# Reading a minibinder's interface with a helix-turn-helix protein

The surface this binder covers centres on a short helix of the target, bordered by loops and strands that mix small, greasy and charged side chains. The target is a helix-turn-helix domain-containing protein from Myxococcaceae, and the binder has 93 residues.

Target sequence: MSNENQDAGPANETGPKDERKRAKRTPVPRSELPADVWLVEHVAKFAGKSDGWVYSLVAAGEIPFTKRGGALYFDPETIARWLVGKPVAVTPPKGRGH

Starting binder: QAEQLREFIEIFKDMAEYMGDNPENPDDFLEDLKDIVKVASKYLNPKQQKQLARVYKKLLKKFNKLRKGGLTKKDFVEIYKEFLKALERILNQ

Every structure and binding outcome here is computed, and none is measured. Each variant adds mutations to the working design, the best binder so far, and is compared with it.

## F8I/D14M

Phe8 and Asp14 lie in the binder's first helix, with no contacts to trust because the starting design has no reliable docking position. Does F8I/D14M strengthen the binder's hold? Yes, predicted binding improves, and both mutations enter the working design.

Ile8 rests against the target's Ala59, and Met14 against its Gly70, Ala71 and Leu72. Replacing a charge with a flexible hydrophobic chain plausibly suits that patch, though either mutation could be responsible.

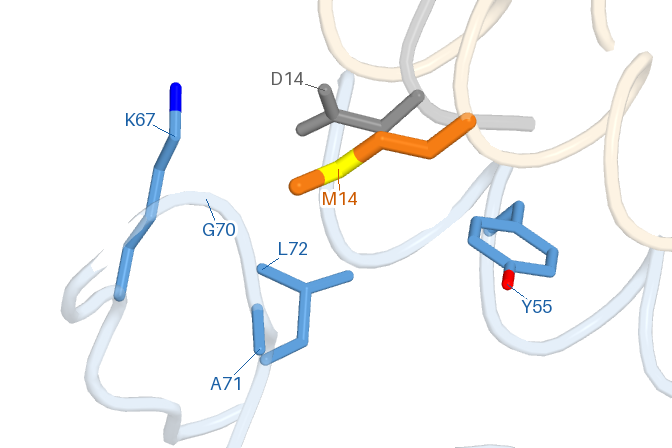
D14M near the target's Lys67, Gly70, Ala71 and Leu72, with the old side chain gray, the new one orange and target residues blue. Here and below, any dashes link polar atoms that lie close in one sampled model; the text goes by what most predictions agree on, which may be fewer bonds.

## I11L/V39Y

The binder's Ile11 touches the target's Tyr55, Val58 and Ala59, while Val39, in its second helix, meets the target's Ala59 and Ala60. What verdict would you give I11L/V39Y? Unfavourable: predicted binding falls sharply.

The binder no longer docks convincingly. Leucine branches differently and tyrosine is much larger, so either could spoil a close fit.

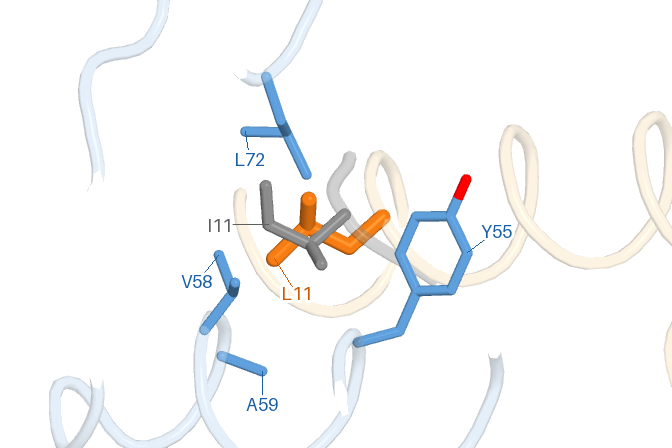
I11L, laid onto the earlier design's pose, beside the target's Tyr55, Val58, Ala59 and Leu72.

## D27G/D28L

In the second helix, Asp27 has no lasting target contact, while Asp28 forms a salt bridge with the target's Arg25 and touches its Ser50. What's the verdict on D27G/D28L? Weaker binding is predicted.

The placement becomes uncertain. Leucine cannot pair with arginine's charge, and glycine may also loosen the helix.

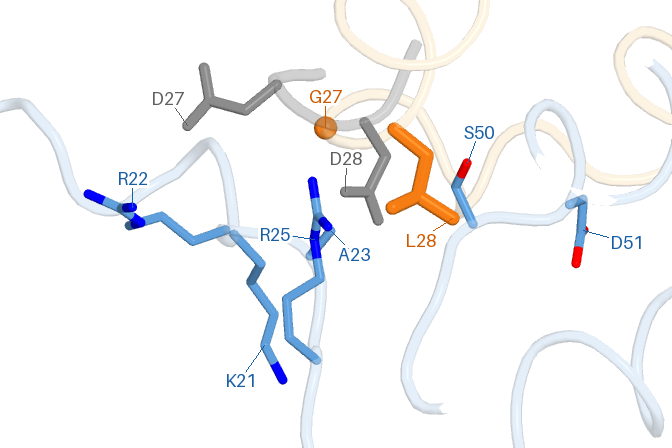
D27G/D28L near the target's Arg22, Arg25 and Ser50.

## I11F

Ile11 sits against the target's Tyr55, Val58 and Ala59. What consequence does I11F have? Modelled binding becomes much weaker.

No dependable docking remains. This mutation comes alone, so hydrophobicity is evidently not enough here; the ring probably has the wrong shape for the space.

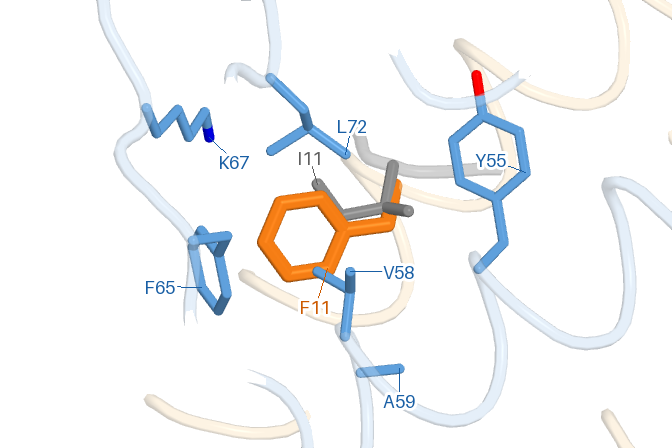
I11F among target residues including Tyr55, Val58, Ala59 and Leu72.

## D32M/V39M

In the second helix, Asp32 hydrogen-bonds to the target's Ser50 and touches its Gly52, and Val39 covers its Ala59 and Ala60. Does D32M/V39M tighten the hold? No, predicted binding gets weaker.

The complex is again poorly defined. Losing the hydrogen bond or crowding the alanines could each explain it.

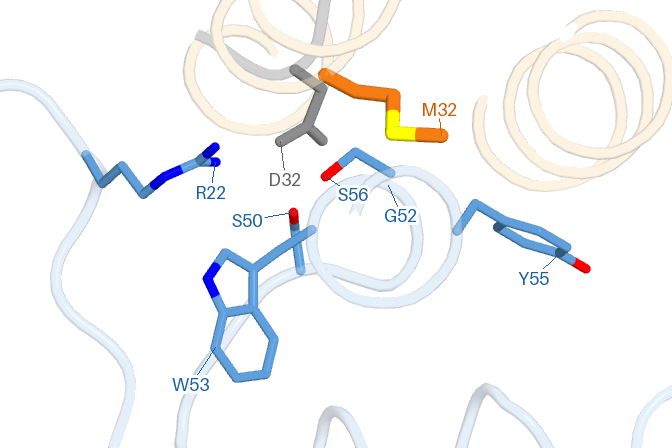
D32M, laid onto the earlier design's pose, near the target's Ser50 and Gly52.

## Y18H

Tyr18, in the first helix, lies against the target's Asp51 and hydrogen-bonds to it. What verdict would you give Y18H? Favourable: predicted binding rises greatly, and His18 joins the working design.

Histidine keeps both interactions with Asp51 and adds contact with the target's Tyr55. Its shorter ring likely lets one side chain serve the acid and the aromatic neighbour together.

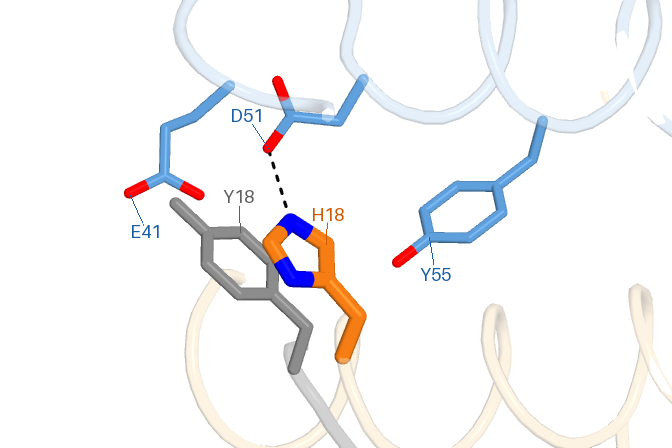
Y18H beside the target's Glu41, Asp51 and Tyr55.

## E10D

Glu10, in the first helix, forms a salt bridge with the target's Lys67. What's the verdict on E10D? No real change is predicted, so Glu10 stays.

Aspartate makes the same bridge, perhaps because the flexible lysine can accommodate a shorter partner.

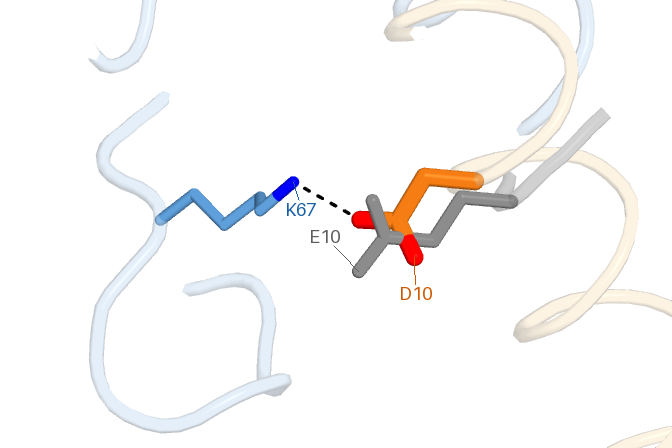
E10D beside the target's Lys67.

## E24D/V39A

Glu24, in a binder loop, hydrogen-bonds to the backbone of the target's Gly52, and Val39 meets its Ala59 and Ala60. What does E24D/V39A do to binding? It becomes far weaker in the prediction.

Asp24 pairs with the target's Arg25 instead, Ala39 still touches both alanines, and the binder's Lys42 gains a hydrogen bond to the backbone of the target's Ala60. These contacts don't explain so large a drop, although alanine may fill less of the space.

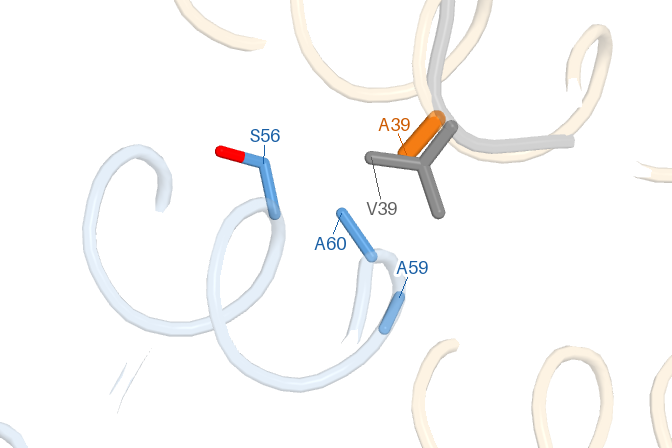
V39A near the target's Ser56, Ala59 and Ala60, with the old binder laid onto the new pose.

## L30A/I79L

Neither Leu30, in the second helix, nor Ile79, in the fourth, stays in touch with the target. Does L30A/I79L strengthen the hold? Yes, predicted binding improves, and both are carried forward.

The new residues also stay off the target. The binder's Glu7 gains contact with the target's Lys94, while Glu24 loses its backbone hydrogen bond. Altered packing within the binder is a possible cause, but the contacts leave this open.

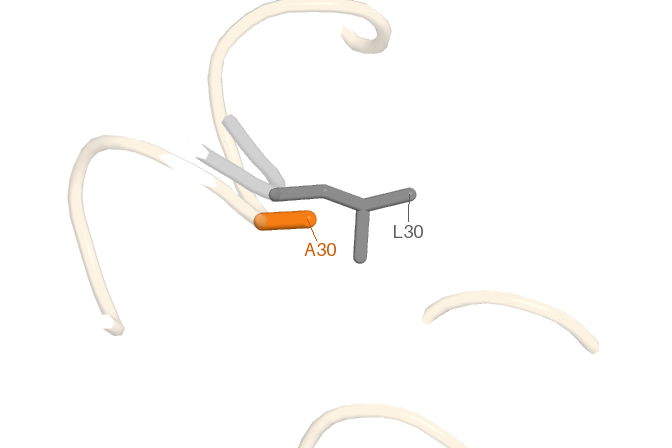
L30A, with no target residue close enough to be drawn.

## R6Y/M19H

In the first helix, Arg6 has no regular target partner, and Met19 leans on the target's Asp51. What verdict would you give R6Y/M19H? Unfavourable: computed binding drops steeply.

Neither new residue engages the target. The binder's Ile11 gains the target's Tyr55, but Glu7, Phe12 and Met14 lose the target's Lys94, Ala59 and Ala71, respectively. That suggests the whole helix sits differently, through either mutation.

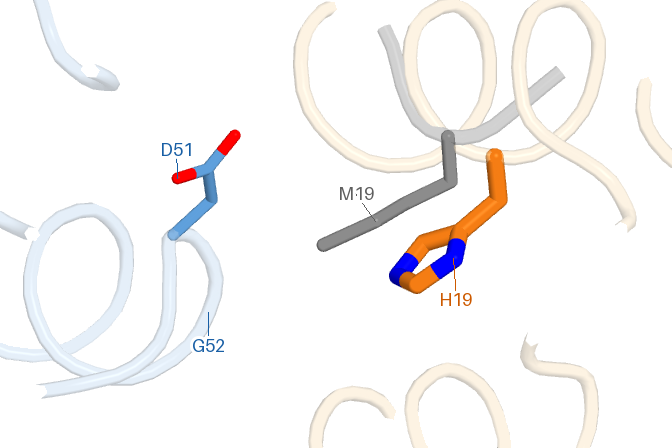
M19H near the target's Asp51 and Gly52.

## D27Q/D28N

Asp27 now grazes the target's Arg22, while Asp28 bridges to its Arg25 and touches its Ser50. What's the verdict on D27Q/D28N? Predicted binding is weaker.

Gln27 only brushes the target's Glu19 and Lys21, and Asn28 its Arg25 and Ser50. The binder's Glu7 and Met15 also lose the target's Lys94 and Gly52, respectively. Asparagine preserves aspartate's size, so the missing negative charge in this basic region is a likely cause.

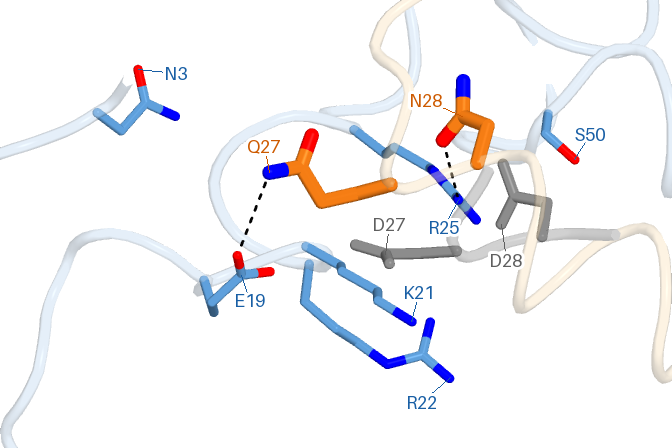
D27Q/D28N near the target's Glu19, Lys21, Arg22, Arg25 and Ser50.

## A53M

Ala53, in the third helix, makes no consistent target contact. What consequence does A53M have? Essentially none is predicted, and Ala53 stays.

Methionine finds no partner either. The contact between the binder's Glu7 and the target's Lys94 disappears, suggesting it contributes little.

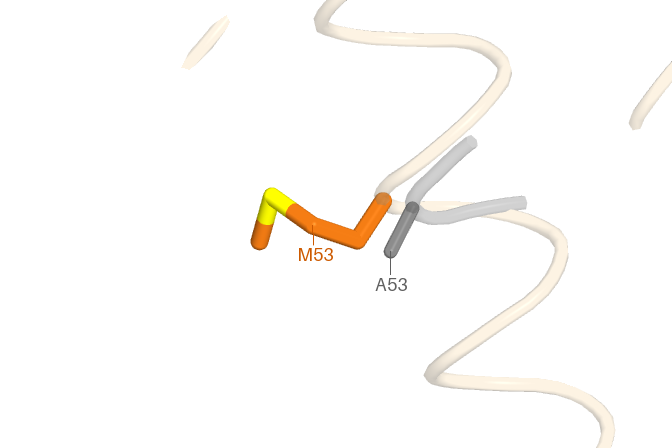
A53M, with no target residue near enough to be drawn.

## F12Y

Phe12, in the first helix, touches the target's Ala59. Does F12Y strengthen the hold? No, predicted binding stays roughly where it was, and Phe12 remains.

Tyrosine keeps Ala59, reaches the target's Tyr55 and Ser56, and hydrogen-bonds to that serine. The binder shifts, with Ile11 gaining the target's Tyr55 and Met19 leaving its Asp51. Gains and losses may simply cancel.

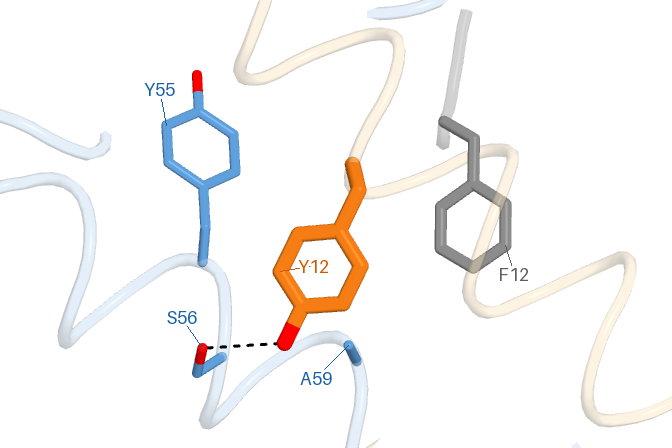
F12Y beside the target's Tyr55, Ser56 and Ala59.

## I11V/D28Q

Ile11 contacts the target's Val58 and Ala59, and Asp28 its Arg25 and Ser50. What verdict would you give I11V/D28Q? Unfavourable: predicted binding goes down a long way.

Val11 touches the target's Tyr55, Val58 and Ala59, while Gln28 touches and hydrogen-bonds to its Ser50 but forms no salt bridge. The lost charge, valine's smaller volume, or both may be responsible.

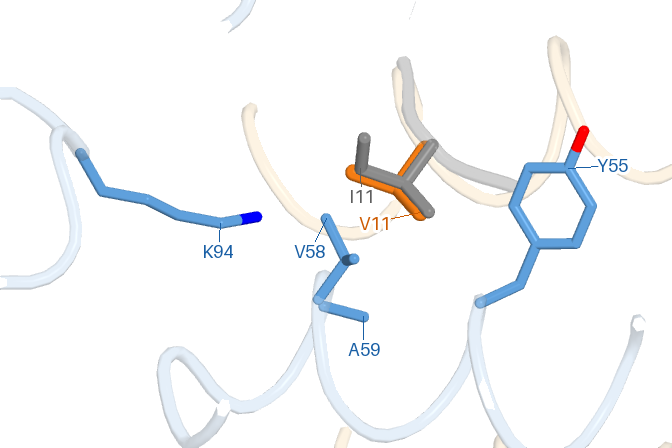
I11V near the target's Tyr55, Val58 and Ala59, with the old binder laid onto the new pose.

## F12Y/K38R

Phe12 meets the target's Ala59, and Lys38, in the second helix, has no stable target contact. What's the verdict on F12Y/K38R? Modelled binding hardly changes, so neither is kept.

Tyr12 repeats its contacts and hydrogen bond, and Arg38 finds no partner. The binder's Ile11 and Asp27 gain the target's Tyr55 and Ala23, respectively, while Glu7 loses its Lys94 partner. Swapping one unengaged positive residue for another apparently adds little.

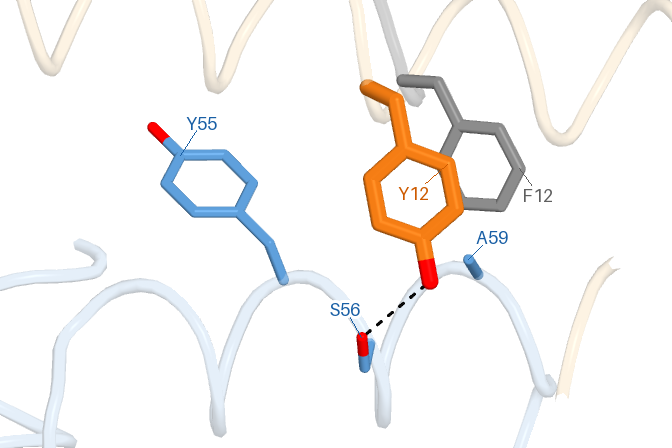
F12Y next to the target's Tyr55, Ser56 and Ala59.

## F12Y/K73Q

Phe12 rests on the target's Ala59, while Lys73, in the fourth helix, holds no target residue. What consequence does F12Y/K73Q have? Predicted binding is about the same, and the working design stands.

Tyr12 again reaches the target's Tyr55, Ser56 and Ala59 and bonds to the serine, while the binder's Met19 leaves the target's Asp51. Gln73 stays unengaged, so the charge at that position seems unimportant.

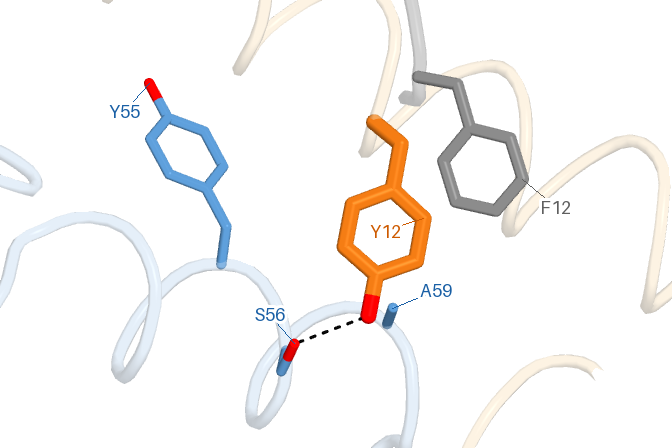
F12Y shown with the target's Tyr55, Ser56 and Ala59.

## What this target wants from a binder

The best design carries F8I/D14M/Y18H/L30A/I79L. It has a confidently modelled interface and is predicted to bind far better than the start.

Final binder: QAEQLREIIEIFKMMAEHMGDNPENPDDFAEDLKDIVKVASKYLNPKQQKQLARVYKKLLKKFNKLRKGGLTKKDFVELYKEFLKALERILNQ

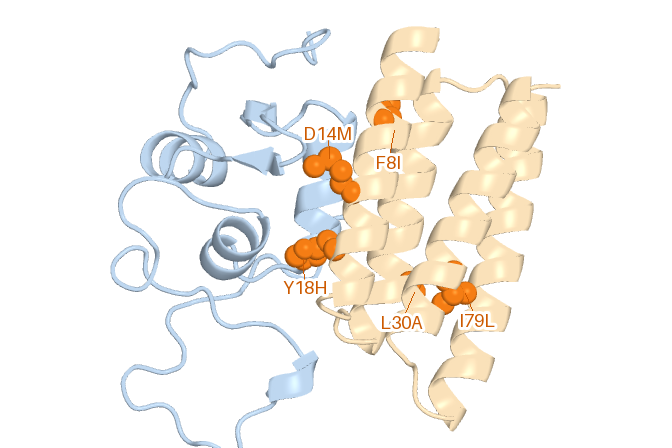
The whole final complex, with the target pale blue, the binder pale orange and side chains that differ from the start as orange spheres.

The predictions favour a well-fitted hydrophobic face on the binder's first helix: Ile8, Ile11 and an aromatic residue at 12 around the target's Val58 and Ala59, Met14 against its Gly70 to Leu72, and Met15 over its Gly52 and Tyr55. His18, serving the target's Asp51 and Tyr55, is the clearest single gain, with the binder's Met19 alongside. Either acid at binder position 10 suits the target's Lys67.

On the second helix, they favour Asp28 opposite the target's Arg25, Asp32 opposite its Ser50 and Val39 over its two alanines, although mutations at these positions always came in pairs. The binder's Ile36 and Lys42 complete this face, meeting the target's Ser56 and Glu62. Ala30 and Leu79 appear to help indirectly, as a pair.

The predictions argue against a phenylalanine at binder position 11 and, less directly, against other replacements there, resizing Val39 or neutralising Asp28. They also suggest that extra contacts alone do not make a better design.